# Mutating a helical minibinder against a DUF551 domain-containing protein

The site on this DUF551 domain-containing protein from Eubacteriales poses a mixed chemical problem. Its helices present a nonpolar surface of leucine, isoleucine, valine and alanine, bordered by both acidic and basic side chains. A binder has to cover the greasy middle while accommodating charges of either sign around it.

Target sequence: MGKYLEKEKAIDTLTRLYEHIKREEHDQEAANGVWRAIEAIAALGDAWIPVTERMPEGREDVLVYTGNGWILVAWYGTNGQNWHITPTGITHDDIIAWMPLPEPYKEAEE

Starting binder sequence: SPVELTEEMEALKEFTFYIMDERLAAAAKAGMSEEELKQLKRRLDKAKEALERFLYEEAREAAQ

Folding the sequences together gives this model.
Amino acid sequence: MGKYLEKEKAIDTLTRLYEHIKREEHDQEAANGVWRAIEAIAALGDAWIPVTERMPEGREDVLVYTGNGWILVAWYGTNGQNWHITPTGITHDDIIAWMPLPEPYKEAEE
Amino acid sequence: SPVELTEEMEALKEFTFYIMDERLAAAAKAGMSEEELKQLKRRLDKAKEALERFLYEEAREAAQ
């Protein structure tokens, strides 16, 4: 779904809009509505992608969800068409969904 | 000719409007009071109008 790829752009645009409304201070209800929309979009989790709908591209690590409920880091091997658990490399045959890894943690700059 | 939103801006607008509508529906389903729902809807409607205006203003500036 292309709508999930728009999450970060939507939050950025709405944040700029929120700041614009605040700077002019002409409609507090509109500003509150924009903030509510930001909250709703930010509360969206990453969507799990069923392996039956789409496999990840490339060999990068992703989050995976197993049939018995574990969340692991793994990558999909195109050669053997199998999943490899990070960091061990052990293959896994019960991955039912995946999603991209979040960006790494980043400390605030001073 | 009149300023039009780009395909990217239209997609962002439609996505955002969809999420706003879902938030209102979710609040109703969770049992938010009628008065609170009315206030939330008013605020979200105003936000929709503001977003649309904002995007057209940005599209106009990009066309210059």
């Amino acid at each position: 779904m292309g709508k999930y790829l728009e999450k970060e752009k939507a939050i950025d645009t709405l944040t700029r809009l929120y700041e614009h409304i605040k700077r002019e201070e002409h409609d507090q209800e509109a500003a509150n509505g924009v903030w509510r929309a930001i909250e709703a979009i930010a509360a969206l989790g990453d969507a799990w992608i069923p392996v039956t709908e789409r496999m990840p591209e490339g060999r990068e690590d992703v989050l995976v969800y197993t049939g018995n409920g574990w969340i692991l880091v793994a990558w999909y091997g195109t050669n053997g068409q199998n999943w490899h658990i990070t960091p061990t490399g052990i293959t896994h045959d019960d991955i039912i969904a995946w999603m991209p890894l979040p960006e790494p943690y980043k400390e605030a700059e001073e | 000719s009149p300023v039009e939103l780009t395909e990217e801006m239209e997609a962002l607008k439609e996505f955002t409007f969809y999420i706003m509508d879902e938030r209102l529906a979710a609040a109703a389903k969770a049992g938010m009071s009628e008065e609170e729902l009315k206030q939330l809807k008013r605020r979200l409607d105003k936000a929709k109008e503001a977003l649309e205006r904002f995007l057209y203003e940005e599209a106009r500036e990009a066309a210059q």

The 64-residue binder lays two helices across the site. All structures and changes in binding described here come from computation, not experiment. Each mutant is made from, and compared with, the baseline, meaning the best design so far.

## A50I

The A50I mutant ranks far worse than the starting design. In helix 2, binder A50 rests its methyl group against target L17, and with isoleucine there the binder has no reliably predicted placement. The surroundings suit a nonpolar group, so the likely problem is too little room for a larger one. Alanine stays.

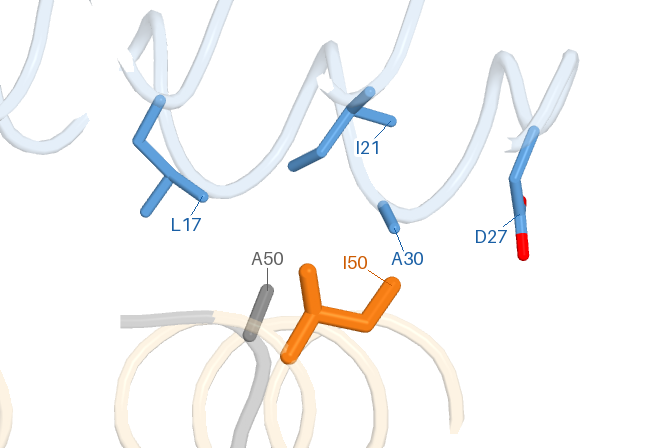
A50I near target L17, I21, D27 and A30, with the old side chain gray, the new one orange and target residues blue. In every panel, a dashed line is a polar contact in that particular model; the text counts only contacts that most of the models share.

## E8Q

E8Q is predicted to be strongly deleterious. Binder E8, in helix 1, lies against target K9 and forms a salt bridge with it. Glutamine has nearly the same shape but no charge, and the modelled complex becomes uncertain, which suggests that the charge pairing matters. The baseline keeps E8.

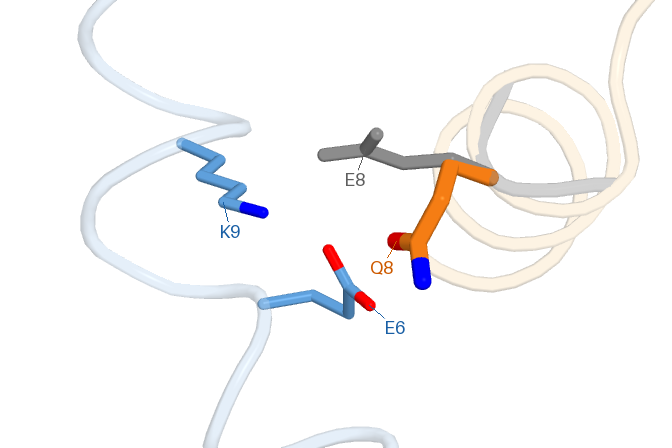
E8Q laid onto the baseline pose, beside target E6 and K9.

## K46Y

K46Y comes out far behind in the prediction. From helix 2, binder K46 makes a salt bridge to target loop residue D27 and runs alongside target E29 and A30. The mutant has no dependable docking arrangement, plausibly because a neutral aromatic ring cannot replace a flexible cation at this acidic edge. Lysine is retained.

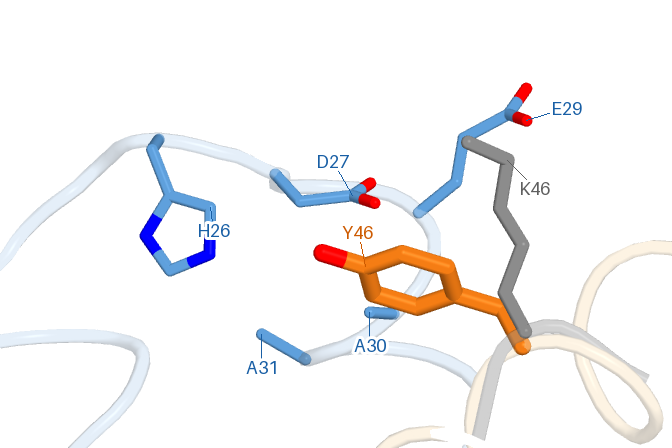
K46Y laid onto the baseline pose, with target H26, D27, E29, A30 and A31.

## F54S

The F54S mutant underperforms badly in silico and is dropped. Binder F54, in helix 2, spreads its ring across target T13, R16, L17 and H20. Serine is small and polar, so it probably leaves this patch uncovered, and no clear bound arrangement emerges.

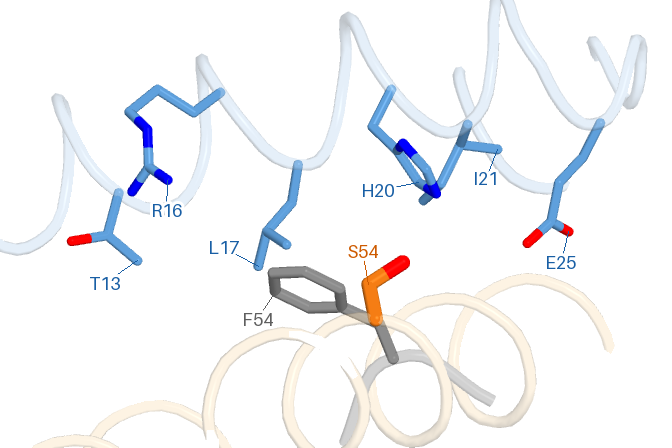
F54S among target T13, R16, L17, H20, I21 and E25.

## K46V

With K46V, the design ranks far worse. Valine cannot reproduce the salt bridge from binder K46 to target D27, and the binder's position is left unresolved. A small neutral side chain fares as poorly as the large tyrosine, pointing to the loss of lysine's charge and reach as the shared cause. K46 remains.

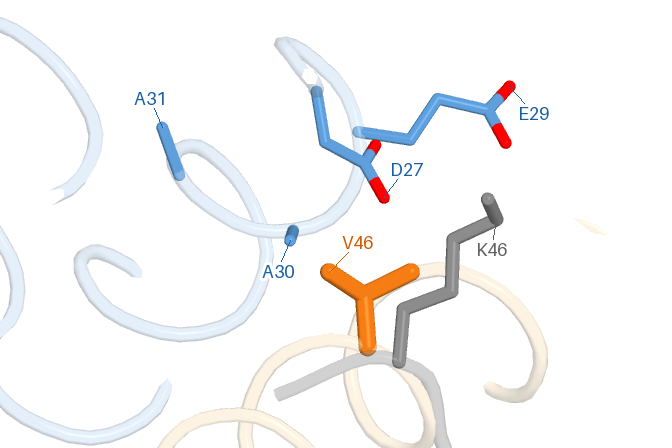
K46V laid onto the baseline pose, near target D27, E29, A30 and A31.

## L12I

L12I outperforms the starting design in silico and becomes the baseline. At this helix 1 position, leucine and isoleucine both meet target K9, A10 and T13. Branching closer to the backbone may fit that surface better, but the unchanged partners do not explain the gain.

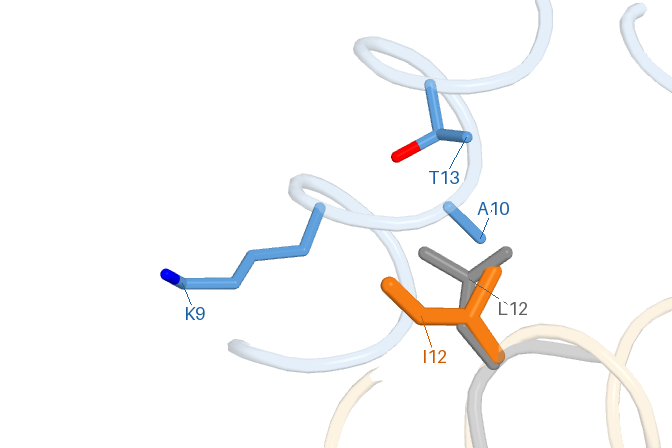
L12I with target K9, A10 and T13, the old binder laid onto the new pose.

## A50P

A50P ranks far below the L12I baseline and is not kept. Proline still touches target L17, but nearby contacts shift: binder K46 trades its salt bridge with target D27 for one with E29, and binder R43 loses its packing against target E29 and N32. Proline is bulkier than alanine and lacks a backbone amide hydrogen, so it may both crowd the site and distort helix 2.

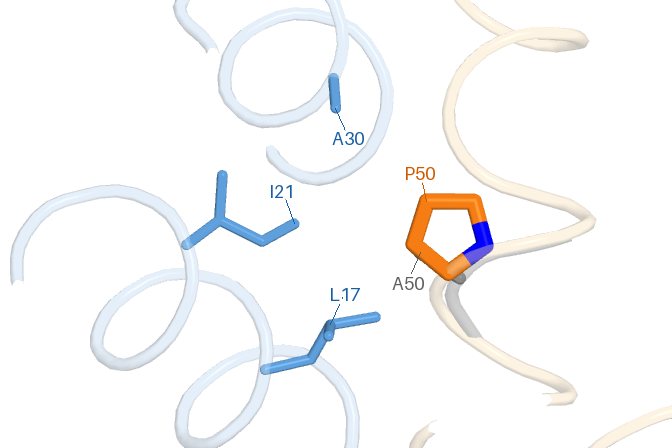
A50P beside target L17, I21 and A30.

## F54L

The prediction puts F54L far behind the baseline. The ring of binder F54 spans target T13, R16, L17 and H20, whereas the leucine mutant cannot be placed with any certainty. Nonpolar character alone appears insufficient here, and the breadth of a flat ring may be what counts. Phenylalanine stays.

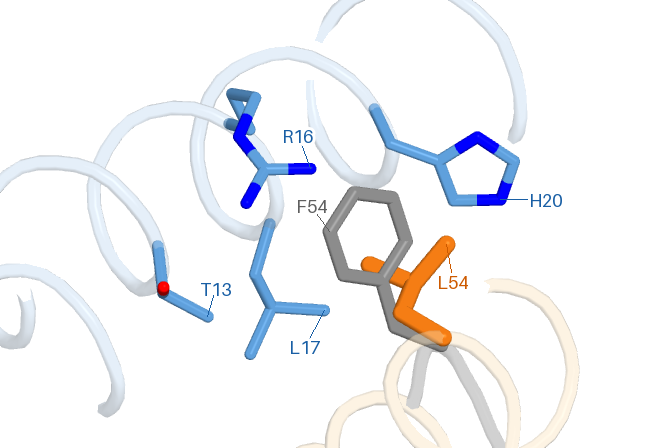
F54L facing target T13, R16, L17 and H20.

## I12T and Y18I

Together, I12T and Y18I are predicted to be beneficial, and both enter the baseline. In helix 1, binder T12 keeps isoleucine's contacts with target A10 and T13 but no longer reaches K9. Binder position 18, on the same helix, has no persistent target partner as either tyrosine or isoleucine. These contacts do not account for the improvement, and neither mutation can be credited alone.

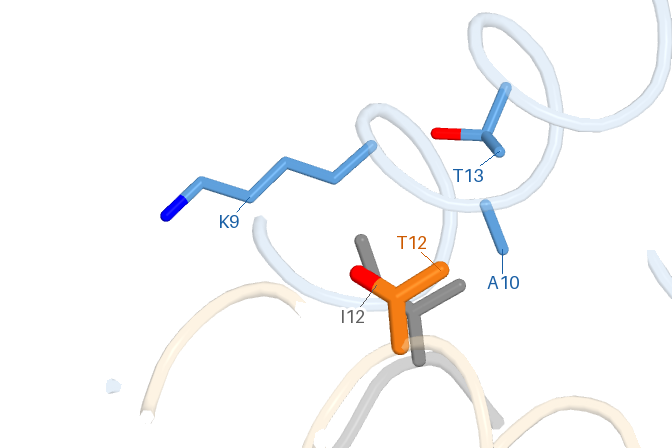
I12T next to target K9, A10 and T13.

## T12W

T12W ranks worse than the new baseline. Tryptophan retains target A10 and T13 and adds L5. Binder F15 also gains target L5 and I71, and binder I18 reaches target I71. In exchange, packing is lost between binder E8 and target K9, and between binder F15 and target E6. The bulky indole seems to reseat helix 1 in a way the added contacts do not repay. T12 is kept.

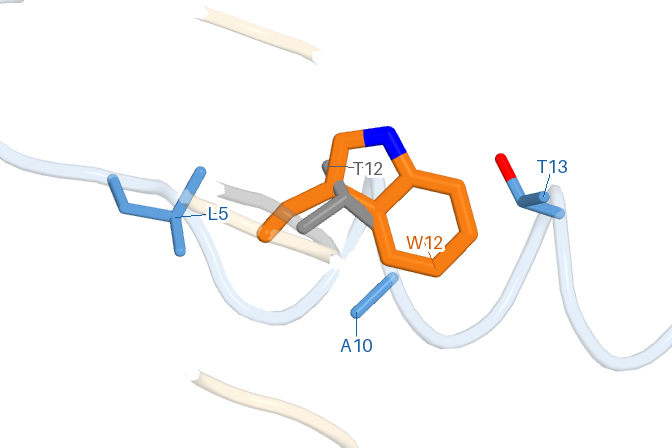
T12W with target L5, A10 and T13, the old binder laid onto the new pose.

## E14D

E14D is predicted to be neutral. Neither acid at this helix 1 position makes lasting contact with the target, so shortening the side chain while preserving its charge presumably leaves the interface alone. The baseline continues with E14.

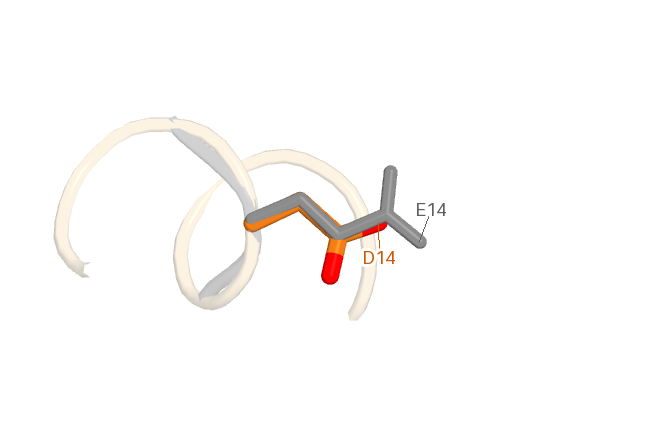
E14D on the binder, with no target residue close enough to draw.

## F54M

The F54M mutant underperforms in silico and is set aside. Methionine holds on to target T13 and L17 but gives up the ring's contacts with R16 and H20. Its flexible chain may adapt to the patch better than leucine or serine did on earlier baselines, while still covering less of it than phenylalanine.

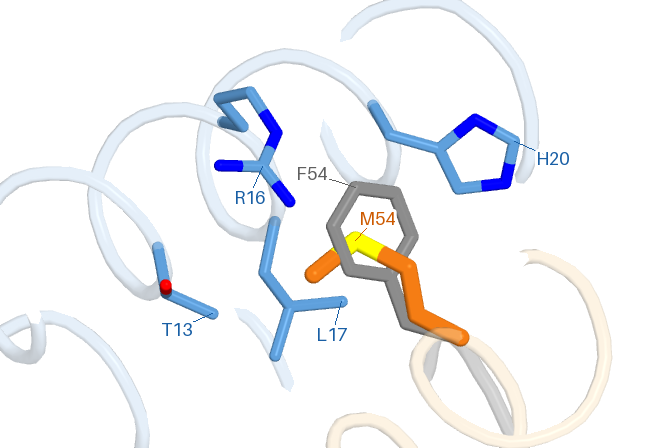
F54M against target T13, R16, L17 and H20.

## I19V and F54A

Combining I19V with F54A is predicted to be highly deleterious, and neither is adopted. Binder I19, in helix 1, normally nestles against target A40, I41 and L44, while binder F54 covers the patch around target L17. With both trimmed, the complex is poorly defined. The other position 54 mutants make the missing ring a likely cause, though this pair cannot separate the effects.

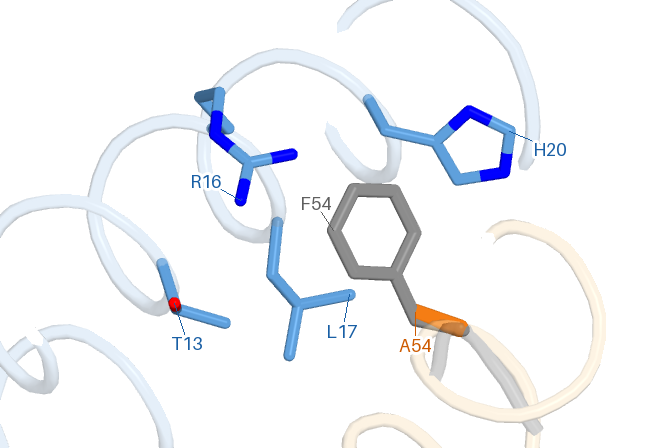
F54A laid onto the baseline pose, with target T13, R16, L17 and H20.

## F15Q

F15Q comes out behind in the prediction. Binder F15, in helix 1, links target E6, K7 and A10 with the nonpolar I41 and L44. Glutamine only grazes target K3, Y4, L5 and E6, and binder T12 loses touch with target T13. A polar amide is probably a poor substitute for a ring lying among hydrocarbon groups, and F15 stays.

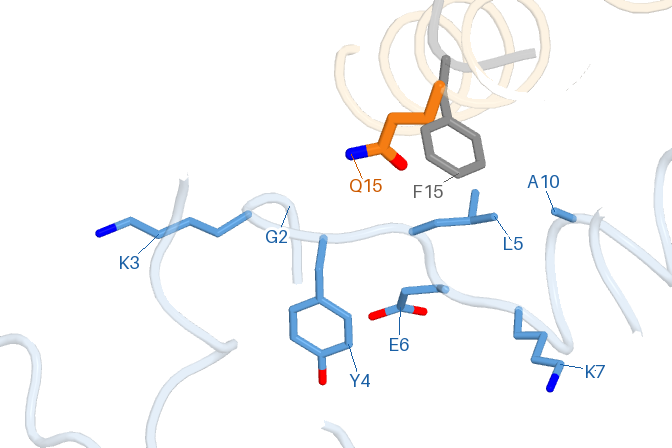
F15Q near target K3, Y4, L5, E6, K7 and A10.

## T16F

T16F ranks much worse than the baseline. Binder T16 points from helix 1 toward target L14, in the middle of the interface, and the mutant yields no trustworthy bound model. Phenylalanine matches the nonpolar chemistry but is likely too large for the space between the helices. Threonine is retained.

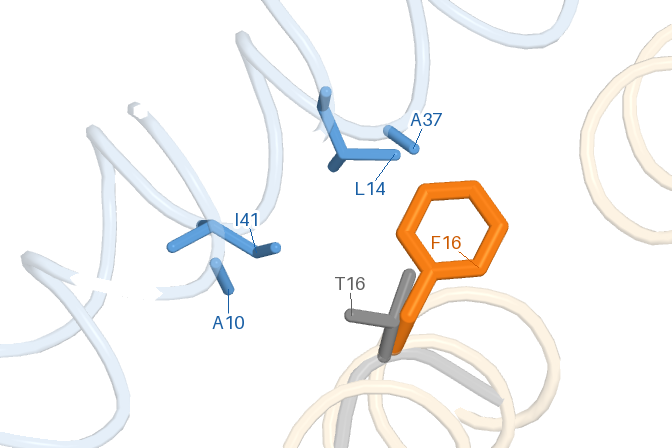
T16F laid onto the baseline pose, among target A10, L14, A37 and I41.

## L51S

In silico, L51S underperforms by a wide margin. Binder L51, in helix 2, joins target L14 and L17 in a leucine cluster. With serine, the binding geometry is uncertain, probably because a short polar side chain leaves a gap in that greasy cluster. The baseline keeps L51.

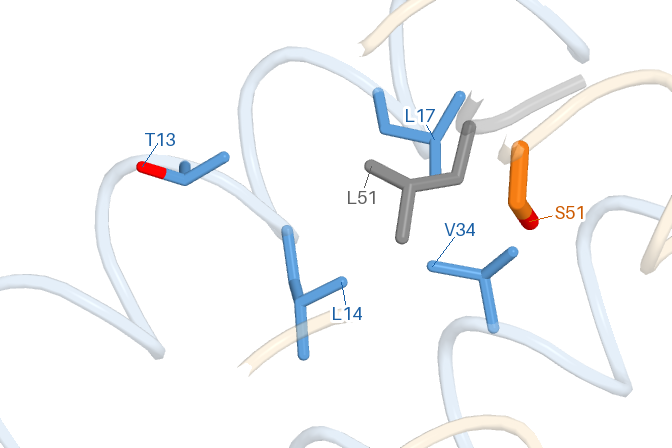
L51S opposite target T13, L14, L17 and V34.

## M20R and R53I

The mutant carrying M20R and R53I falls far behind in the prediction and is discarded. In the baseline, binder M20 in helix 1 touches target A37, and binder R53 in helix 2 forms a salt bridge with target E25. The mutations put a charge at a nonpolar contact and remove one from an ion pair. Either could explain why no convincing complex is modelled.

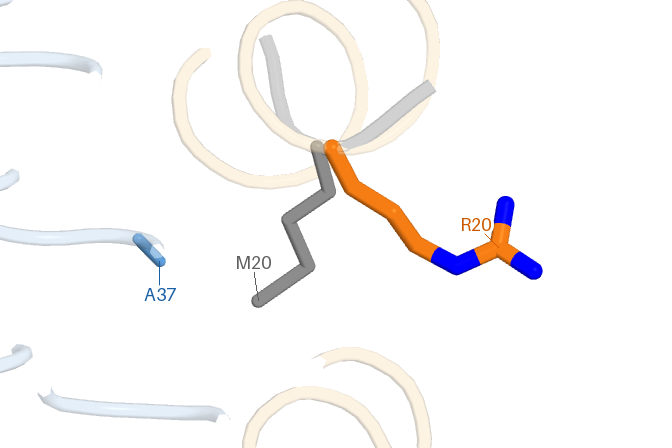
M20R laid onto the baseline pose, beside target A37.

## A50L and E58R

A50L with E58R ranks far worse, leaving the baseline unchanged. Binder A50 sits against target L17, and binder E58, further along helix 2, forms a salt bridge with target R16. The mutant has no settled position on the target. Leucine may crowd position 50, as suspected for isoleucine, and arginine would face a like charge, but their contributions cannot be separated.

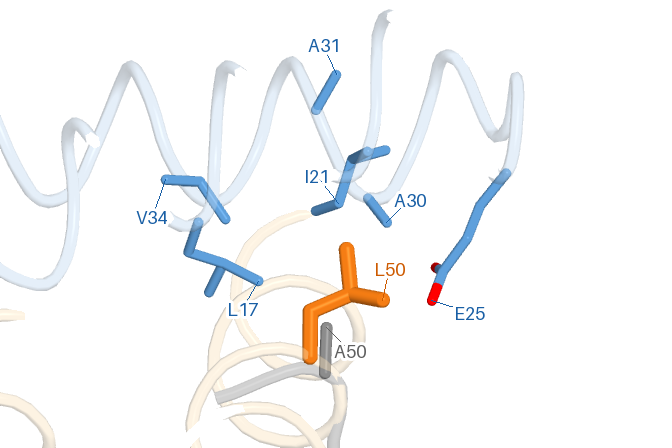
A50L laid onto the baseline pose, with target L17, I21, E25, A30, A31 and V34.

## F15H and I19V

F15H plus I19V is predicted to be strongly deleterious, and neither is carried forward. Binder V19 preserves isoleucine's contacts with target A40, I41 and L44. Binder H15 merely brushes target E6 and loses K7, A10, I41 and L44. As with glutamine, greater polarity at position 15 is a plausible cause, although I19V is never tested alone and may contribute.

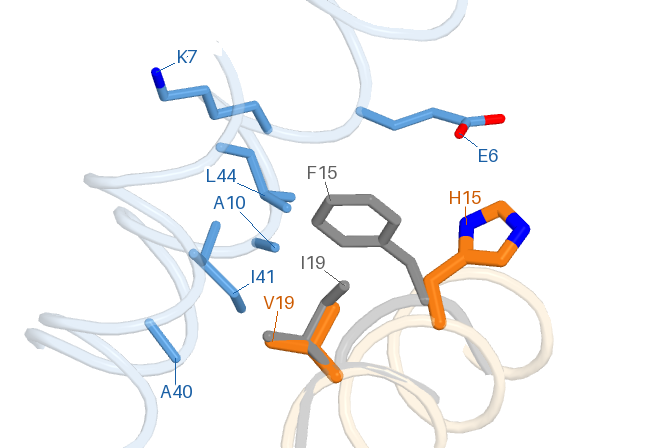
F15H and I19V with target E6, K7, A10, A40, I41 and L44.

## The final design

The best design overall is the mutant produced by I12T and Y18I, following L12I. Its net mutations are L12T and Y18I, and it ranks far better than the start, with a confidently predicted interface.

Final binder sequence: SPVELTEEMEATKEFTFIIMDERLAAAAKAGMSEEELKQLKRRLDKAKEALERFLYEEAREAAQ

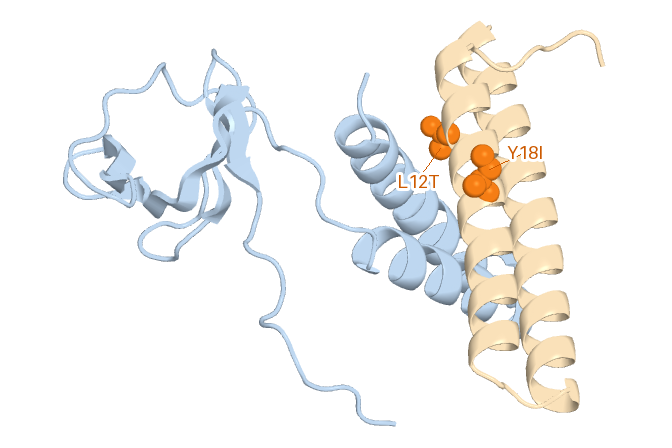
The final complex, with the target pale blue, the binder pale orange and the changed side chains, T12 and I18, as orange spheres.

## What this target wants from a binder

The predictions favor a phenylalanine on each binder helix: F15 reaching target A10, I41 and L44, and F54 covering target T13, R16, L17 and H20. They also favor nonpolar L51 against target L14 and L17, with small side chains at binder positions 16 and 50. Binder I19 and M20 extend the nonpolar surface, though neither is mutated alone. At binder position 12, a compact beta-branched residue appears suitable, with threonine's gain seen only alongside Y18I.

Around the edge, the predictions favor complementary charges, most clearly binder E8 with target K9 and binder K46 with target D27. Binder R53 and E58 pair with target E25 and R16, respectively, but are changed only in double mutants.

The computed results argue against neutralizing these edge charges, replacing either phenylalanine with a polar or nonaromatic residue, or putting a small polar group at position 51. They also disfavor bulk at binder positions 12, 16 and 50, and proline at 50, even where the new side chain is as nonpolar as the surface it faces.